# Side-chain changes in a minibinder against a J domain-containing protein

The target was a J domain-containing protein from Hymenoptera, or possibly one domain of it.

Target sequence: MHLISCKKNDFLITKTIQKISLYSSETPNKCWQCDYPYKSELFCQKCKTLQKPPENLDYFEILGVKKNYDIESKELHKKYTQLQNILHPDRFGRRTEKEQEYSANLSSLISKAFATLKHPLDRGIYLLKLNNLTISDTTKDLKPEFLMEIMEKSEEVEAASNDKDKIIKLIQEITAVLDELSKDISNAFNNDDLEKAKSLLVKMNYYATLDKVLKKTKQDLGIVD

Starting binder sequence: SPEEDFRRIMREARALGTLEERARHLFQNAMRVFYEWRRTGDPAVLEAFRKLTEELMYYYRQL

This is the structural model for those sequences.
Amino acid sequence: MHLISCKKNDFLITKTIQKISLYSSETPNKCWQCDYPYKSELFCQKCKTLQKPPENLDYFEILGVKKNYDIESKELHKKYTQLQNILHPDRFGRRTEKEQEYSANLSSLISKAFATLKHPLDRGIYLLKLNNLTISDTTKDLKPEFLMEIMEKSEEVEAASNDKDKIIKLIQEITAVLDELSKDISNAFNNDDLEKAKSLLVKMNYYATLDKVLKKTKQDLGIVD
Amino acid sequence: SPEEDFRRIMREARALGTLEERARHLFQNAMRVFYEWRRTGDPAVLEAFRKLTEELMYYYRQL
């Protein structure tokens, strides 16, 4: 990778062509309706027509939040609500068919982004996906000690099925475990330790499953907070 | 054998009517198999336990 001698004259010519190509390749976006130049606004500044959403946006970019595992719930919900107020298909009933298509597609994408990022488990799995990693459903790589831990907790969940006080206590305990896992996952992502984040997300997935069962049982027993 | 025991447990679970009944059956048998593994250290018993854990978590995700 050390082709120094053959590149010197080619390098100078290539730099000149690259400068010209950069100006030529930096064509400003234009409104599809009126050709007015724009820079990624949702609506044309001149004719106010809804523009095609940029392709290949991740969910953080769609919602306009930082690409972090830590997201404040209220900020995320606020961004979601603001975007839906502007882009919901109900607002485009008398707009062009192209705008109706764009608003429907973008509103659906915003809903999917919000549904994914609002939940710490799904958010972490999505961050792994952006790094071409997935969590496994198999127990082959799990330590027997963890399997025993999750089986013991599962027994506690099953044994509590008719005991309202135990169900409430177990929800609190599992919520505390999930909260601590969230902090550890955040630290792993902040340290770029994707394998640790993946391992912790596998554990979170198991506890999240028990949390879902407990919350369903709480609902079935009519326990209201 | 642990493999035969696993297959019997799964047949019994599938004969039960609700997901809750099936999950409870799998859980009770997973606990028994777990304590058998603790007493014996038998790798085949551990493998049966891993399979029961996977099946139990599958049913919990359906609830």

All complexes were modeled, and all binding outcomes were predicted from them rather than measured.

## The middle of helix 3

The first mutant carried L56F, at a binder leucine that rested against target Met151. With L56F in place, the binder was predicted to outperform the starting design, and it became the running best. Phe56 touched target Met151 and Ser154. Elsewhere, binder Arg61 reached target Thr209, while binder Phe49 left Met151. A better fit around that methionine may have been responsible, although the added contacts need not have been the cause.

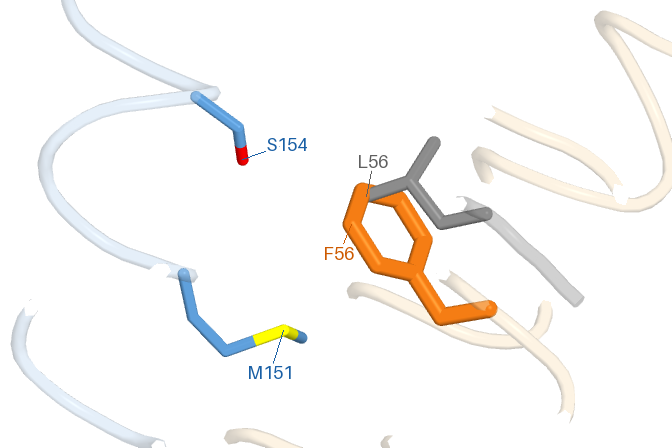
L56F, with the old side chain in gray, the new one in orange, and target Met151 and Ser154 in blue. Here and below, any dashes link polar atoms that lie close in one sampled model; the discussion ignores those that don't recur across predictions.

E54P replaced a glutamate that touched target Thr138 and hydrogen-bonded to both the backbone and side chain of target Thr139. There was reason to expect that E54P made binding weaker, and it was dropped. Pro54 still touched Thr139 but made no hydrogen bonds to it, and binder Arg50 lost its own bond to that residue's backbone. These losses probably mattered, and proline may also have strained the helix.

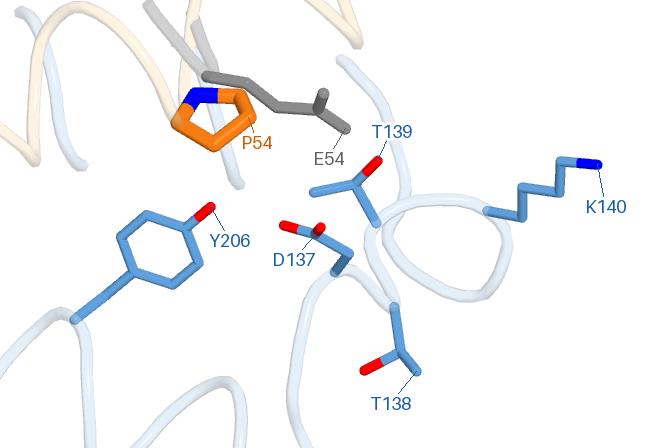
E54P beside target Asp137, Thr138, Thr139, Lys140 and Tyr206.

## Around the target's methionines and Tyr206

Y35H altered a helix 2 tyrosine that only grazed target Met148 and Glu152. The prediction for Y35H was no real difference, so the running best stood. His35 had no lasting contact with the target, suggesting that the tyrosine had contributed little.

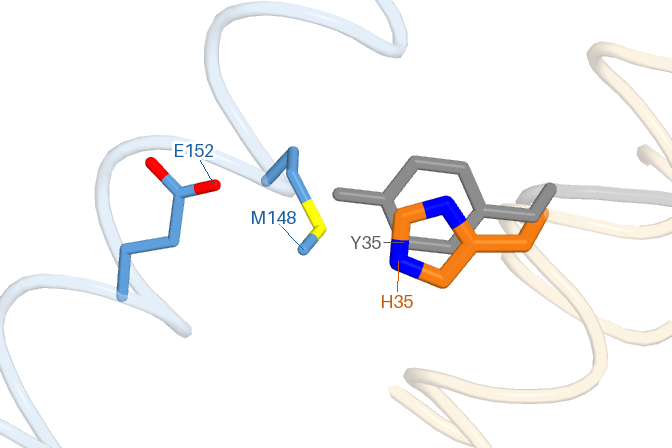
Y35H near target Met148 and Glu152.

A30L enlarged a helix 2 alanine in light contact with target Met151. This mutant was likely a poorer binder than the running best, according to the model, and Ala30 stayed. The mutant could not be placed reliably on the target, so its contacts were unknown. Leucine may have been too bulky for the space beside Met151.

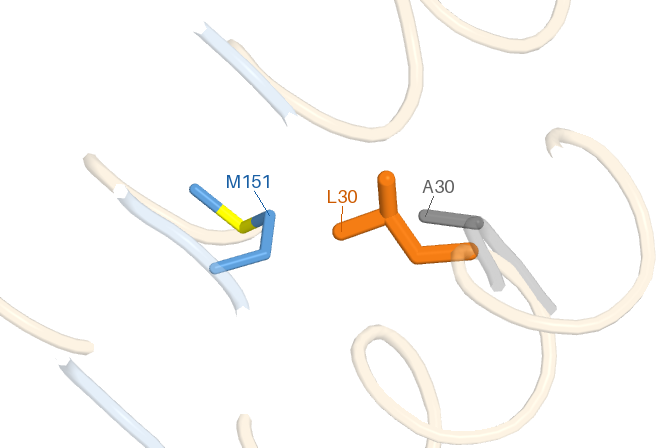
A30L next to target Met151.

F56V exchanged the ring lying against target Met151 and Ser154 for a small, branched side chain. With F56V, the modeled association seemed to hold, and Phe56 was retained. Val56 touched only Met151. Helix 2 gained contacts, including a salt bridge from binder Arg24 to target Glu155, while helix 3 lost some. Perhaps these shifts balanced, but neither the ring nor its contact with Ser154 appeared essential.

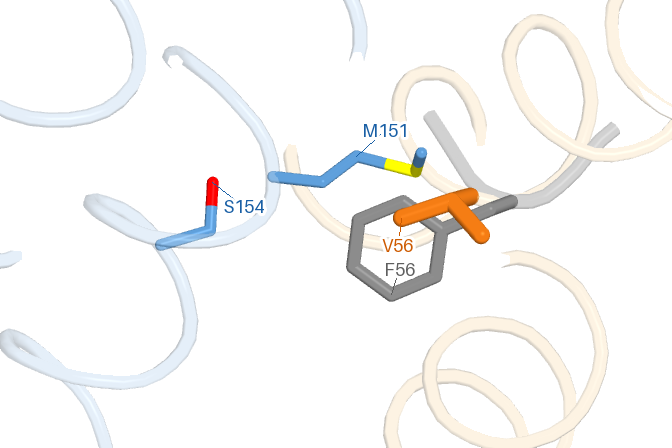
F56V with target Met151 and Ser154.

The change M31F was made in helix 2, where the binder's methionine met target Met148. The computed outcome for binding was essentially unchanged, and Met31 remained. Phe31 leaned on the same partner, so either hydrophobic side chain apparently served.

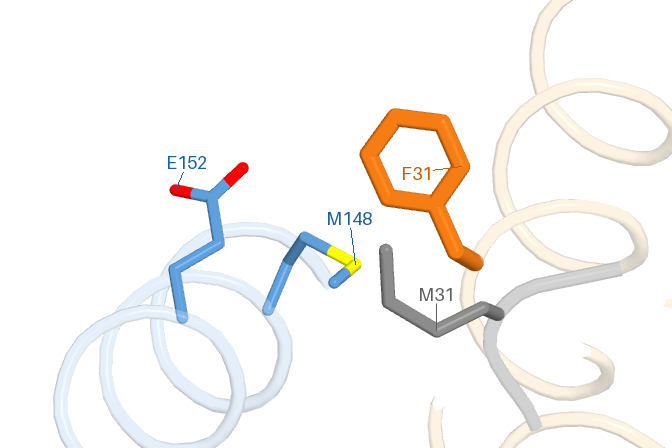
M31F near target Met148 and Glu152.

M57N put a polar amide in place of a helix 3 methionine that lay against target Tyr206 and Thr209. With M57N in place, the binder was predicted to match the running best, which kept Met57. Asn57 only brushed Tyr206, and other helix 3 contacts fell away. Gains along helix 2, again including the bridge from binder Arg24 to target Glu155, may have compensated.

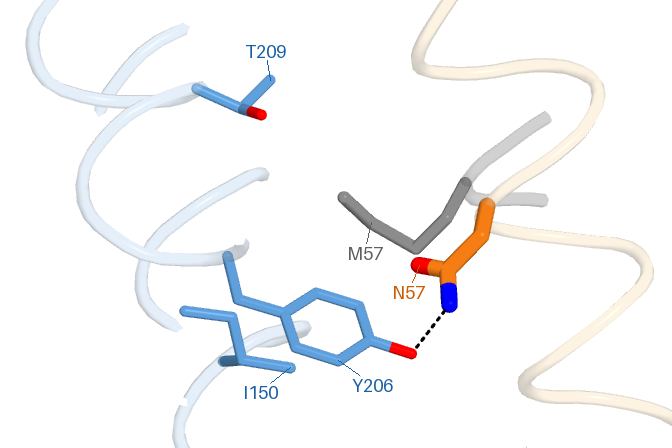
M57N among target Ile150, Tyr206 and Thr209.

## The patch from target Pro144 to Met148

F34Y added a hydroxyl to a helix 2 ring that touched target Met148. There was reason to expect that F34Y made binding much stronger, and this mutant became the running best. Tyr34 spanned target Pro144 and Met148, and binder Phe49 also gained contact with Met148. Fuller coverage of this nonpolar patch was a plausible reason. No hydrogen bond from the hydroxyl to the target appeared, however, and the contacts did not fully explain the size of the gain.

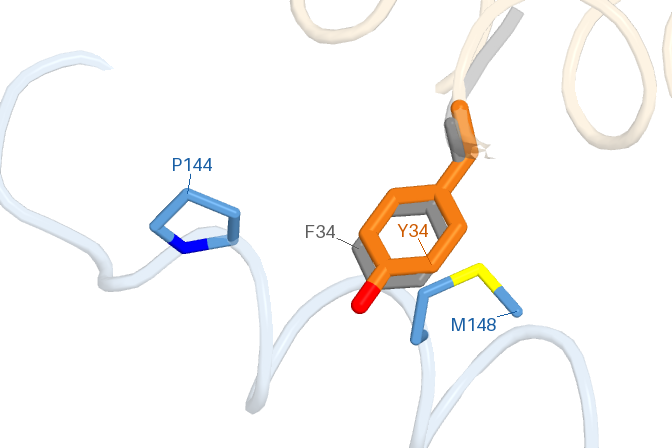
F34Y beside target Pro144 and Met148.

F49I removed the helix 3 ring that sat against target Leu147 and Met148. The prediction for F49I was far worse binding, so Phe49 was kept. Modeling gave no trustworthy arrangement of the complex. The shorter, branched isoleucine probably could not fill the space occupied by the ring, which may also have supported the binder's own fold.

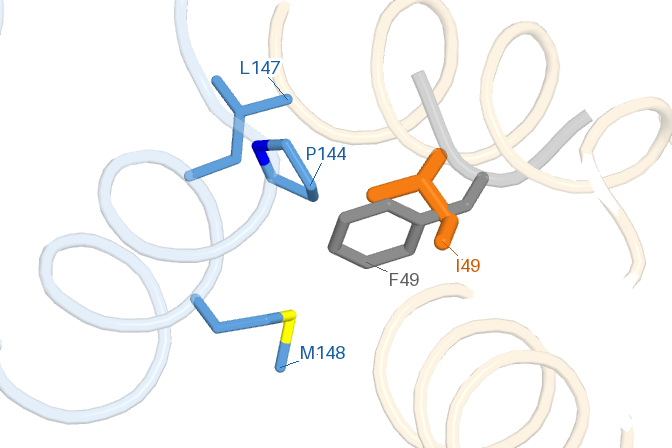
F49I with target Pro144, Leu147 and Met148.

## The face near target Glu155, and helix 1

F27R introduced a positive charge where a helix 2 phenylalanine touched target Met151 and Glu155. In the model, this mutant was likely a better binder than the running best, and the change was carried forward. Arg27 kept both contacts, hydrogen-bonded to target Ser154 and formed a salt bridge with target Glu158. Binder Arg24 also paired with Glu158, and binder Ala30 settled against Met151. A side chain able to donate hydrogen bonds seemed to suit this polar border better than a nonpolar ring.

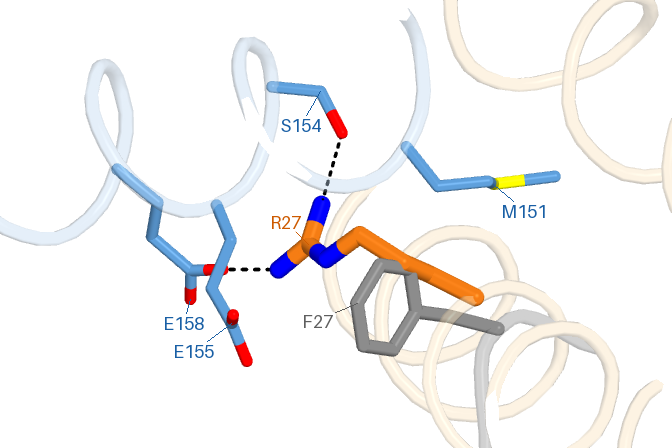
F27R among target Met151, Ser154, Glu155 and Glu158.

R8E reversed the charge of a helix 1 residue that had no persistent contact with the target. With R8E, the predicted association seemed to hold, and Arg8 stayed. Glu8 likewise found no partner, presumably lying too far away for its charge to matter.

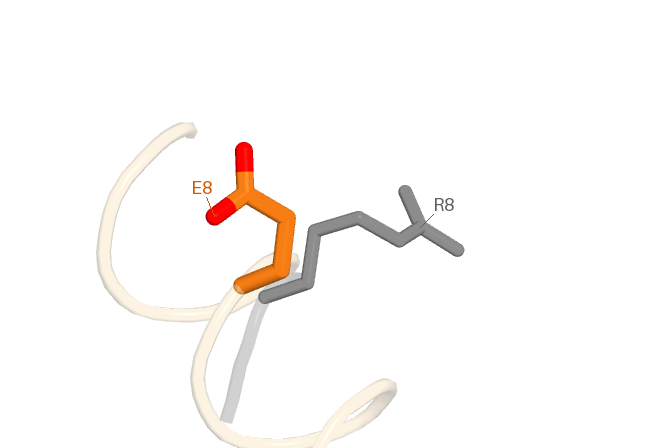
R8E, with no target residue close enough to be drawn.

The change R27N shortened the binder side chain that touched target Met151 and Glu155 and bonded to target Ser154 and Glu158. The computed outcome was no appreciable change, and Arg27 remained. Asn27 gave up those interactions but hydrogen-bonded to the backbone of Met151. The salt bridge therefore looked dispensable, and polarity or hydrogen bonding, shared by arginine and asparagine, better explained the advantage over phenylalanine.

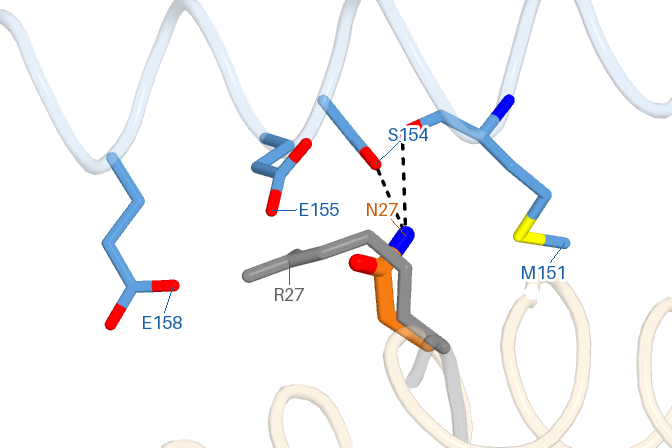
R27N among target Met151, Ser154, Glu155 and Glu158.

## The ends of helices 2 and 3

Y35R replaced a binder tyrosine that by now rested against target Met148. With Y35R in place, the binder was expected to match the running best, and the change was not kept. Arg35 only skimmed Met148, while binder Met31 reached target Glu152. As with histidine, the result suggested a tolerant position at the rim.

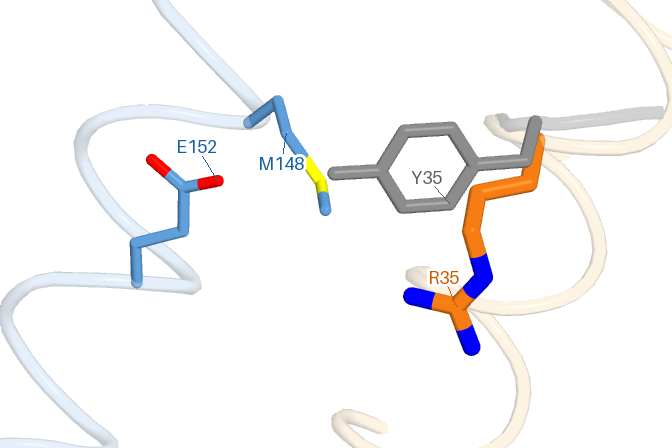
Y35R near target Met148 and Glu152.

R61V changed an arginine near the end of helix 3 that touched target Thr209. There was reason to expect that R61V made binding neither stronger nor weaker, so Arg61 stayed. Val61 also touched Thr209, a contact that apparently needed no charge.

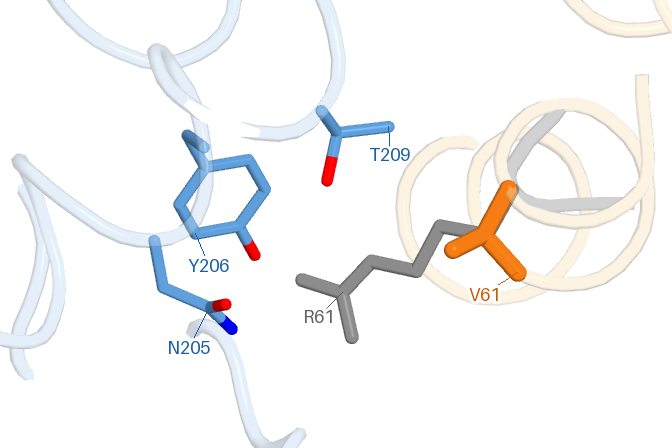
R61V with target Asn205, Tyr206 and Thr209.

Y60F removed the hydroxyl from a binder ring set against target Ser154, Thr209, Leu210 and Val213. The prediction for Y60F was no real difference, and Tyr60 was retained. Phe60 kept the same partners, implying that the ring did the packing. Binder Arg27 lost its hydrogen bond to Ser154 at no evident cost.

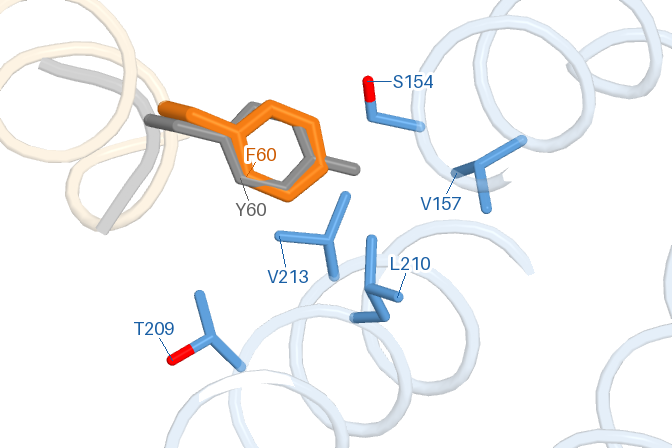
Y60F among target Ser154, Val157, Thr209, Leu210 and Val213.

H25Y replaced a helix 2 histidine that made no consistent contact with the target. This mutant was likely on par with the running best in modeled binding, and His25 stayed. Tyr25 did not engage the target either, probably because the position faced away from it.

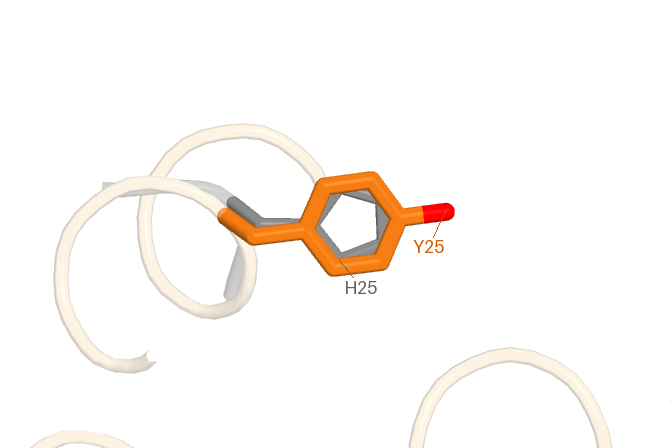
H25Y, with no target residue near enough to be shown.

## The interface as a whole

The best design overall combined L56F, F34Y and F27R. It was predicted to bind far better than the starting design, and its interface was modeled with confidence.

Final binder sequence: SPEEDFRRIMREARALGTLEERARHLRQNAMRVYYEWRRTGDPAVLEAFRKLTEEFMYYYRQL

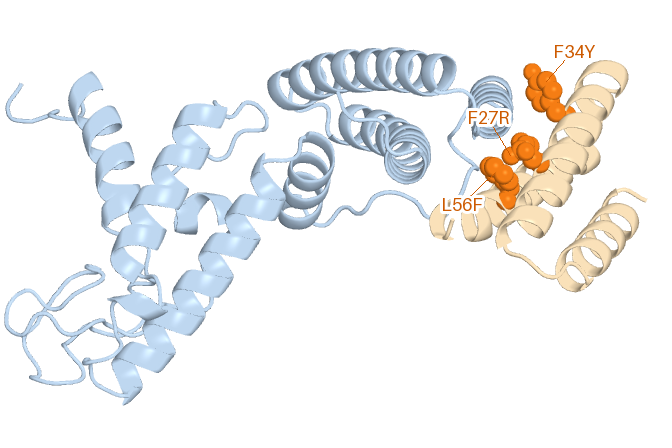
The whole final complex, with the target in pale blue, the binder in pale orange, and the side chains changed by L56F, F34Y and F27R as orange spheres.

The predictions favored a binder whose helices 2 and 3 covered the nonpolar surface formed by target Pro144, Leu147, Met148 and Met151. On the binder, the strongest preferences were for tyrosine over phenylalanine at position 34 and phenylalanine over isoleucine at 49. Position 30 favored the small alanine, and position 56 favored phenylalanine over leucine, with valine doing about as well as phenylalanine.

Around this core, the predictions favored hydrogen-bonding side chains: arginine or asparagine at binder position 27, and glutamate at 54, which joined binder Arg50 in holding the target loop around Thr139. Binder positions 31, 35, 57, 60 and 61 touched the target but tolerated the changes tried, as did positions 8 and 25 outside the interface. The changes to avoid, by these predictions, were added bulk at 30, proline at 54 and, above all, loss of the ring at 49.